Case Study: A Nanobody Against a STAS/SEC14 Domain-Containing Protein

The target was a STAS/SEC14 domain-containing protein from Gammaproteobacteria, and the sequence shown may be one domain of it. The binder was a nanobody of 120 residues, numbered here sequentially along its chain. All structures and effects described below came from computer prediction, and none has been confirmed by experiment.

Target sequence: MNQFLAHGQFYIRTEGQCLYTQMLGVWNKEGTERYSQAVKNQAQRMLSSPWARIVDLAEFEGGGSEVTAELTRLQRWAKDNSCIYVVFILPKSLVEYMLQSAHDVYQPFEIVQSKQEAEILAQQQLQQYTVI

Starting design: EVQLVESGGGLVQAGGSLRLSCAASGFTVSRYPMYWYRQAPGKEREWVAAIMTLGTTYYADSVKGRFTISRDNSKNTVYLQMNSLKPEDTAVYYCNVWIVSGSGDIDNYWGQGTQVTVSS

Predicted structure:
């Protein structure tokens, strides 16, 4: 039996037009594909209006290049599907990597250190998207 | 219209200092994260420094301790103070922002760039 089991724990919840995800532990390609599909499924009812993501990586422990590649594709998908803002909660070890890869984010983003800050900023950005 | 205009580049000897400015119009610099990138000839553009909406700053390892990003909200301007410059810092420096434009589109804006040349 090969080791093709999905690996990587996550939680997803939505509130209004904000999608919160938390990623924990070490991930493989299959776990990341499962996560990507879950994000897309949960976002389906948001796609006709602007929405925001909070991506909590505080307990994320990595997963290698195939994981990074899939997460980049998910980020592009979100931008192409009405996601107007992303807030990352990052451990210090991931900050430089994310900022060196920011050209692959393709949308406004913020890095914060707490869930409370992330929720405040996401709501502020959604409110500011009101046409005047 | 959103515009970013970099200035302050030039020729400087190794060990010297320069301060780059990024004058912004069409948006308020304190409401969005602002970034500095650089691109040396024949290389990919690389991230140098960031200042977040809440004021937290981040730096690439190659410039940490030598460069400082800051902003002056009264002038709607972001700065990059570059000290202890090395020939490896030679590049065109760009400021960058991602914003929702007045038309509702999500847009990535870059300035025209300012050349920094560090001679040995």
């Amino acid at each position: 039996m090969n080791q093709f089991l999905a690996h990587g724990q996550f939680y997803i919840r939505t509130e209004g037009q904000c999608l919160y995800t938390q990623m924990l532990g070490v991930w493989n390609k299959e776990g990341t594909e499962r996560y990507s599909q879950a994000v897309k499924n949960q976002a389906q009812r948001m796609l006709s209006s602007p929405w925001a993501r909070i991506v909590d990586l505080a307990e994320f422990e990595g997963g290698g290049s195939e994981v990074t590649a899939e997460l980049t594709r998910l980020q592009r998908w979100a931008k192409d599907n009405s996601c107007i803002y992303v807030v990352f909660i990052l451990p210090k070890s991931l900050v430089e990597y994310m900022l060196q890869s920011a050209h692959d984010v393709y949308q406004p983003f913020e890095i914060v250190q707490s869930k409370q800050e992330a929720e405040i900023l996401a709501q502020q950005q959604l409110q500011q998207y009101t046409v005047i | 219209e959103v515009q970013l205009v970099e200035s302050g580049g030039g020729l400087v000897q190794a060990g010297g200092s320069l301060r780059l400015s990024c004058a912004a119009s069409g948006f308020t610099v304190s409401r969005y994260p602002m970034y500095w990138y650089r691109q040396a000839p024949g290389k990919e553009r690389e991230w140098v420094a960031a200042i977040m909406t809440l004021g937290t700053t981040y730096y690439a390892d190659s410039v940490k301790g030598r460069f400082t990003i800051s902003r002056d909200n009264s002038k709607n301007t972001v700065y990059l103070q570059m000290n202890s410059l090395k020939p490896e810092d030679t590049a065109v420096y760009y400021c960058n922002v991602w914003i929702v434009s007045g038309s509702g589109d999500i847009d990535n804006y870059w300035g025209q760039g300012t050349q920094v040349t560090v001679s040995s």

In the predicted complex, the starting nanobody covered a surface built from two helical stretches, a strand and the loops beside them. Its second loop and nearby framework lay over the target's Val95, Glu96, Leu99 and Gln100, and reached the strand residues Phe109, Glu110 and Ile111. Binder Tyr58 sat among Val95, Leu99 and Ile111, Ala50 lay against Leu99, and Thr53 hydrogen-bonded to Glu110 through both backbone and side chain. From the first loop, Tyr35 met Phe109 and Arg31 hydrogen-bonded to Gln128. In the third loop, Trp98 and Ile106 covered target Gln107 and Pro108, with Trp98 also touching Tyr106, while Val100 rested on Ile84 and Tyr129. Binder Asp61 lay close to Glu96, which carries the same negative charge.

1. The first mutant was Y58F+W98E+G104L. In the parent, Tyr58 contacted target Val95, Leu99 and Ile111, Trp98 covered Tyr106, Gln107 and Pro108, and Gly104 made a backbone hydrogen bond to Tyr129. The combination was predicted to impair binding, and the starting design remained the parent. The model could not place the mutant reliably, so no new contacts can be described. Putting a charged glutamate in place of a large aromatic ring may have contributed, but the three effects cannot be separated.

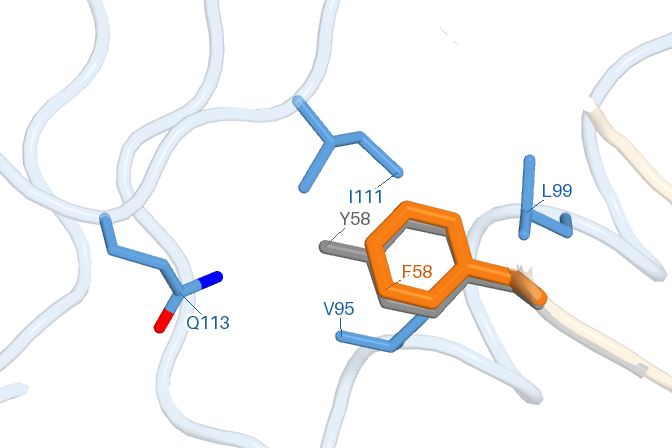
Y58F beside target Val95, Leu99, Ile111 and Gln113, laid onto the earlier design's pose, with the old side chain gray, the new one orange and the target's residues blue. These views use one predicted model apiece and draw its polar contacts as dashes; some don't hold up in repeat predictions, and the text doesn't count them.

2. The next mutant carried a single replacement, W98D, at the third-loop tryptophan that lay over target Tyr106, Gln107 and Pro108. It was predicted to impair binding, and the parent was kept. Again the predicted placement was too uncertain to read contacts from. The likely reason is that aspartate, small and charged, could not replace the broad aromatic surface of tryptophan.

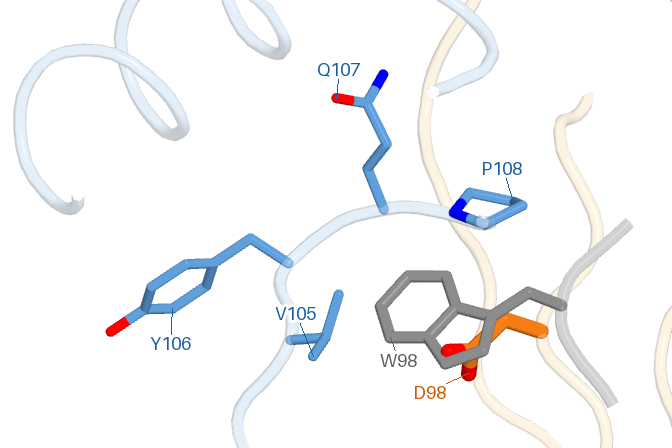
W98D beside target Val105, Tyr106, Gln107 and Pro108.

3. The third mutant was R31N+L54Y+Y58M. In the parent, Arg31 hydrogen-bonded to target Gln128, Leu54 touched Leu121, and Tyr58 met Val95, Leu99 and Ile111. Binding was predicted to be impaired, so the parent stood. No dependable arrangement emerged for the mutant, and nothing in this trial shows which replacement was responsible.

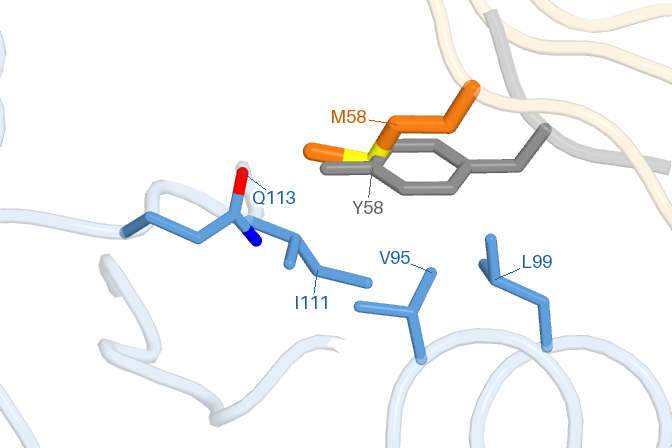
Y58M beside target Val95, Leu99, Ile111 and Gln113.

4. Y58R was then tested alone, exchanging the tyrosine that touched target Val95, Leu99 and Ile111 for a long, positively charged side chain. Predicted binding was essentially unchanged, and the parent was retained. Arg58 kept its contacts with Leu99 and Ile111 and added a hydrogen bond to the backbone of Ile111. It gave up Val95, and the backbone bond from binder Gly104 to Tyr129 was lost. These gains and losses may roughly have balanced.

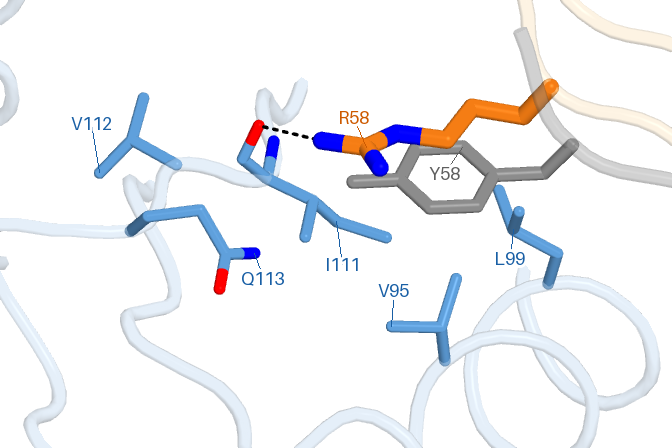
Y58R beside target Val95, Leu99, Ile111, Val112 and Gln113.

5. A50L enlarged a small second-loop residue that rested against target Leu99. Although the replacement was more hydrophobic, it was predicted to impair binding, and the parent stayed in place. The mutant's pose was not trustworthy enough to show where Leu50 went. A plausible reason is size: there may have been too little room for a bulkier side chain facing Leu99.

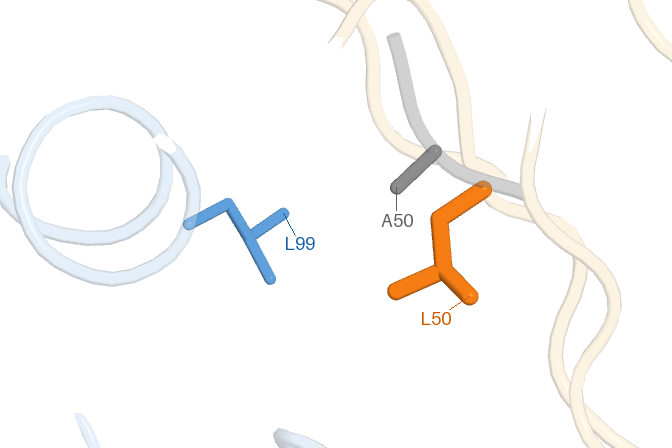
A50L beside target Leu99.

6. P33Y changed a first-loop proline that made only marginal contact with target Phe109 and Glu110. The mutant was predicted to impair binding severely, and the parent was kept. Its position on the target could not be predicted with confidence. Tyrosine is much larger than proline, and its bulk may have been hard to accommodate so close to the strand.

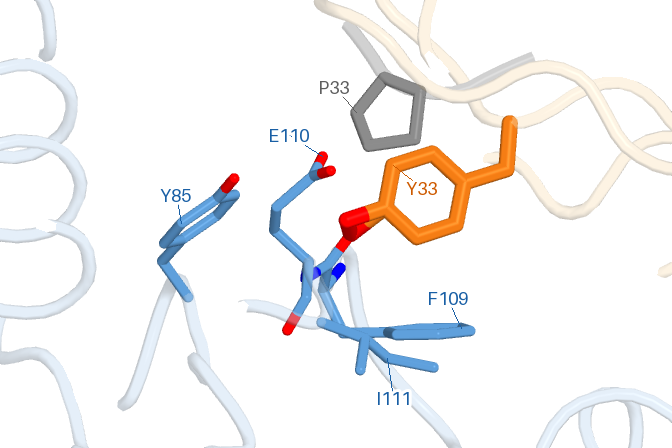
P33Y beside target Tyr85, Phe109, Glu110 and Ile111.

7. The seventh mutant was Y35F+I106L+D107G. In the parent, Tyr35 lay against target Phe109, Ile106 touched Gln107 and Pro108, and Asp107 had no lasting contact. Together the replacements were predicted to improve binding, and this mutant became the new parent. Phe35 kept Phe109, Leu106 added Lys79 to its earlier contacts, and Gly107 still touched nothing consistently. Elsewhere, binder Lys64 formed a salt bridge with Glu96, while the backbone bonds from Trp47 to Gln100 and Asp61 to Glu96 disappeared. The added contact with Lys79 may have helped, but credit cannot be divided among the three.

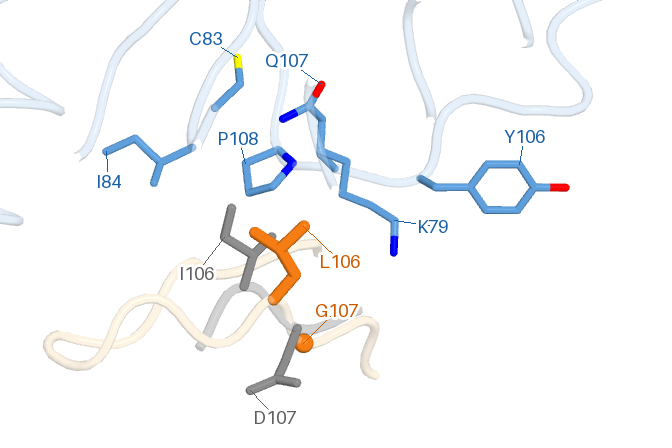
I106L and D107G beside target Lys79, Cys83, Ile84, Tyr106, Gln107 and Pro108.

8. Y58M was now tried alone. In the new parent, Tyr58 touched target Lys92, Val95, Glu96 and Leu99 and hydrogen-bonded to Gln113. Predicted binding was about the same, so the parent did not change. Met58 met only Val95 and Ile111, and the Lys64 salt bridge with Glu96 was lost, as was the Gly104 bond to Tyr129. In exchange, Tyr37 hydrogen-bonded to the backbone of Leu99, and Arg45 made a backbone bond to Gln100. Methionine's hydrophobic character probably suited Val95 and Ile111 well enough to offset the lost polar contacts.

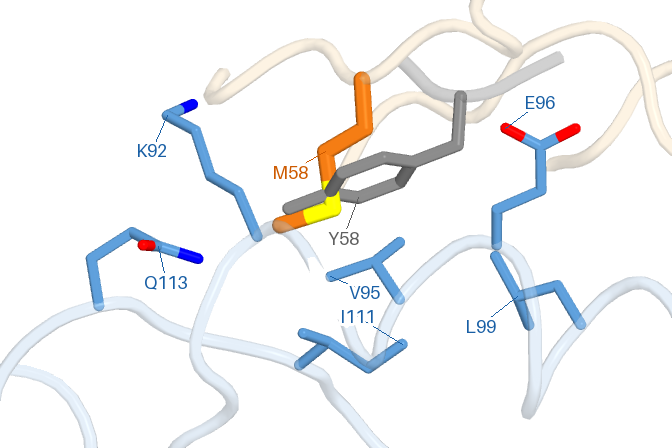
Y58M beside target Lys92, Val95, Glu96, Leu99, Ile111 and Gln113.

9. R31N+T53N+W98F altered three loop positions. Arg31 was only grazing target Gln125 and Gln128. Thr53 hydrogen-bonded to Glu110 through backbone and side chain and touched Leu121, and Trp98 covered Tyr106, Gln107 and Pro108. The mutant was predicted to impair binding severely, and the parent remained. Its contacts could not be assigned with any confidence. Phenylalanine is aromatic but smaller than tryptophan, so lost coverage is one possible factor among the three replacements.

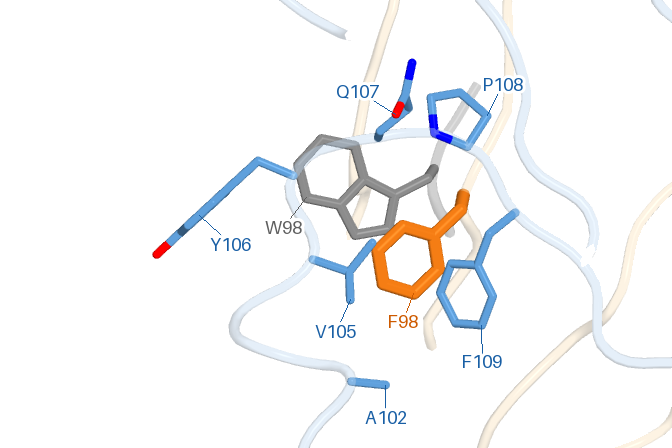
W98F beside target Ala102, Val105, Tyr106, Gln107, Pro108 and Phe109.

10. Y32R replaced a first-loop tyrosine that had only a glancing contact with target Gln125. It was predicted to improve binding by a large margin and became the parent. Yet Arg32 itself made only slight contact with Gln125 and Gln128. Hydrogen bonds appeared from Tyr37 to the backbone of Leu99, and from the backbones of Trp47 and Asp61 to Gln100 and Glu96. Meanwhile Tyr58 lost Leu99, Lys64 lost its salt bridge with Glu96, and Gly104 lost its bond to Tyr129. These mixed changes do not clearly explain so large an effect.

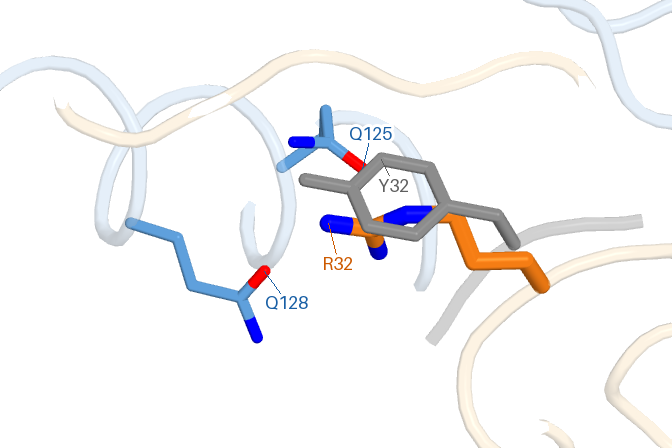
Y32R beside target Gln125 and Gln128.

11. R31L removed the positive charge next door, from a side chain that only skimmed target Gln128. Predicted binding hardly moved, and the parent was retained. Leu31 made no lasting contact with the target. The result fits a residue that was contributing little in this parent.

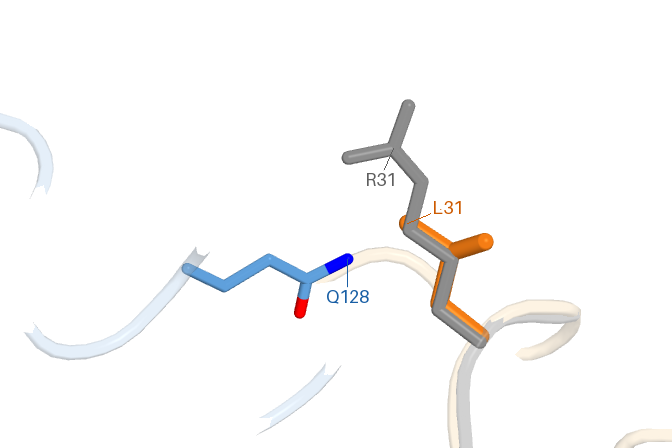
R31L beside target Gln128.

12. S101G trimmed a third-loop serine that lay at the edge of target Tyr129. The mutant was predicted to improve binding and was adopted as the parent. Gly101 kept the same marginal contact with Tyr129, so the contacts do not account for the gain. Glycine's smaller size may have let the loop settle more favorably.

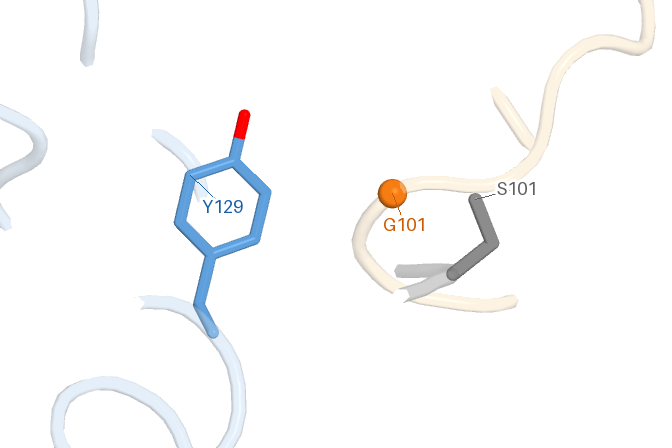
S101G beside target Tyr129.

13. G101D placed a negatively charged side chain at the same position, where glycine had lightly touched target Tyr129. It was predicted to impair binding, and the parent was kept. Asp101 had no stable contact with the target, although binder Leu106 gained contacts with Ile84 and Pro108. The added bulk and charge were probably unwelcome here, outweighing those gains.

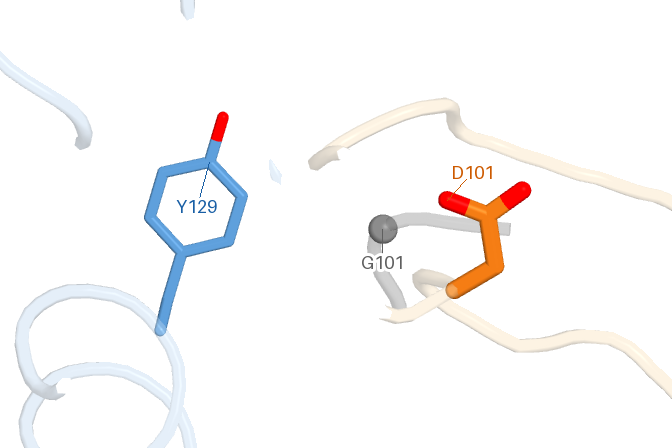
G101D beside target Tyr129.

14. The next mutant was P33T+L54Y+G101A. In the parent, Pro33 lay against target Glu110, Leu54 contacted Glu117 and Leu121, and Gly101 brushed Tyr129. Binding was predicted to be severely impaired, so the parent stood. This happened despite new hydrogen bonds: Thr33 to Glu110 and the backbone of Phe109, Tyr54 to the backbone of Ile111, and Arg32 to Gln125. Ala101 still only grazed Tyr129. Contacts of Phe35 and Tyr37 with Leu99 were lost, along with the Trp47 backbone bond to Gln100. The new polar contacts perhaps did not repay those losses, but no single replacement can be blamed.

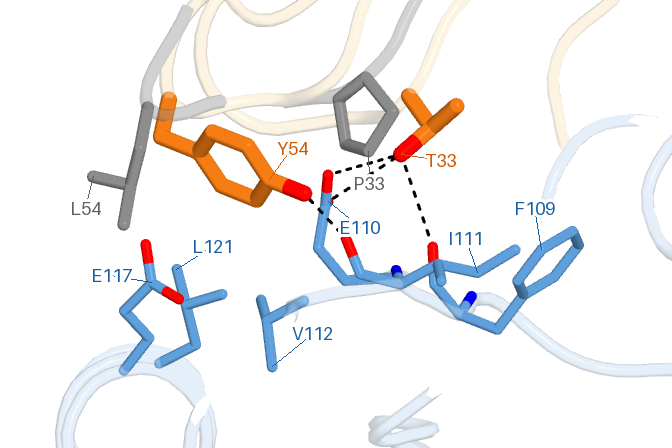
L54Y and P33T beside target Phe109, Glu110, Ile111, Val112, Glu117 and Leu121.

15. F35D+A50N+V100G changed three residues facing the target. Phe35 lay against Leu99 and Phe109, Ala50 was near Leu99, and Val100 contacted Ile84, Tyr85, Pro108, Gln125 and Tyr129. The mutant was predicted to impair binding severely, leaving the parent in place. Where its side chains would lie could not be established. Loss of hydrophobic surface at positions 35 and 100 is a reasonable suspicion, though the three effects remain entangled.

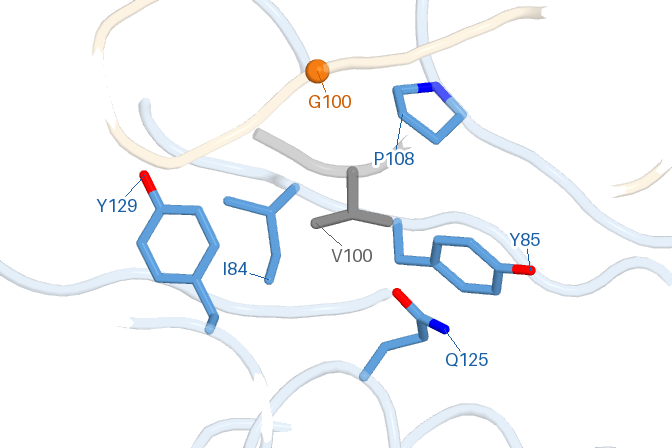
V100G beside target Ile84, Tyr85, Pro108, Gln125 and Tyr129.

16. L106I exchanged one hydrophobic side chain for its isomer, at a third-loop position where leucine touched target Lys79. It was predicted to impair binding severely, and the parent was retained. Ile106 met Gln107 and Pro108 instead of Lys79, and Met52 gained a contact with Glu110. Size and polarity were nearly unchanged, so the difference may lie in side-chain shape, but the contacts do not explain so large a loss.

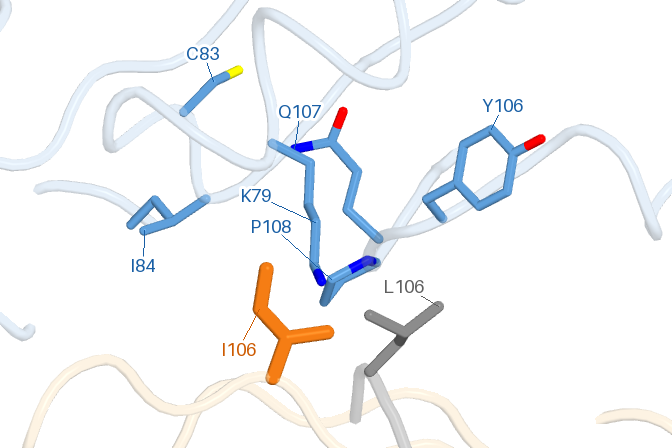
L106I beside target Lys79, Cys83, Ile84, Tyr106, Gln107 and Pro108.

The best design overall was therefore the parent formed in the twelfth trial. It differs from the start by Y32R+Y35F+S101G+I106L+D107G, and its predicted binding is much better than that of the starting design.

Final design: EVQLVESGGGLVQAGGSLRLSCAASGFTVSRRPMFWYRQAPGKEREWVAAIMTLGTTYYADSVKGRFTISRDNSKNTVYLQMNSLKPEDTAVYYCNVWIVGGSGDLGNYWGQGTQVTVSS

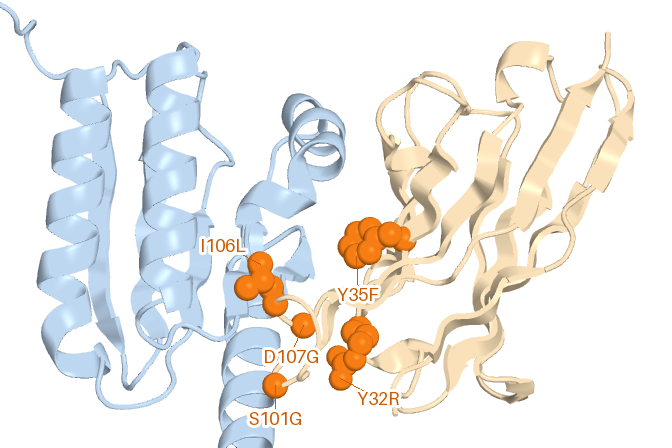
The whole final complex, with the target pale blue, the binder pale orange and the side chains that differ from the start shown as orange spheres.

What the predictions favor for this target is a hydrophobic and aromatic core framed by a few hydrogen bonds. Tryptophan at 98 covers target Tyr106 to Phe109 and also reaches His103. Aspartate alone was unfavorable there, and glutamate and phenylalanine appeared only in combinations that fared worse. Phenylalanine at 35 suits Leu99 and Phe109, although it arrived with two other replacements. Valine at 100 fills the space among Ile84, Tyr85, Pro108, Gln125 and Tyr129, but its importance was never isolated. Leucine is favored over isoleucine at 106, where it touches Lys79.

Small or compact residues are favored where the binder comes close to the target. Alanine at 50 should not be enlarged to leucine, nor proline at 33 to tyrosine. At 101, glycine was preferred to serine and aspartate, while alanine was tested only in company. Arginine at 32 is strongly favored, for reasons the contacts leave open. Position 58 is more forgiving, since arginine and methionine each left predicted binding about level when tested alone, and leucine at 31 was likewise neutral. Threonine at 53, with its hydrogen bonds to Glu110, is sensible to keep, though it was never tested by itself. Above all, the predictions advise against acidic side chains at 98 and 101, extra bulk at 33 and 50, and assuming that new hydrogen bonds will make up for lost contacts around Leu99.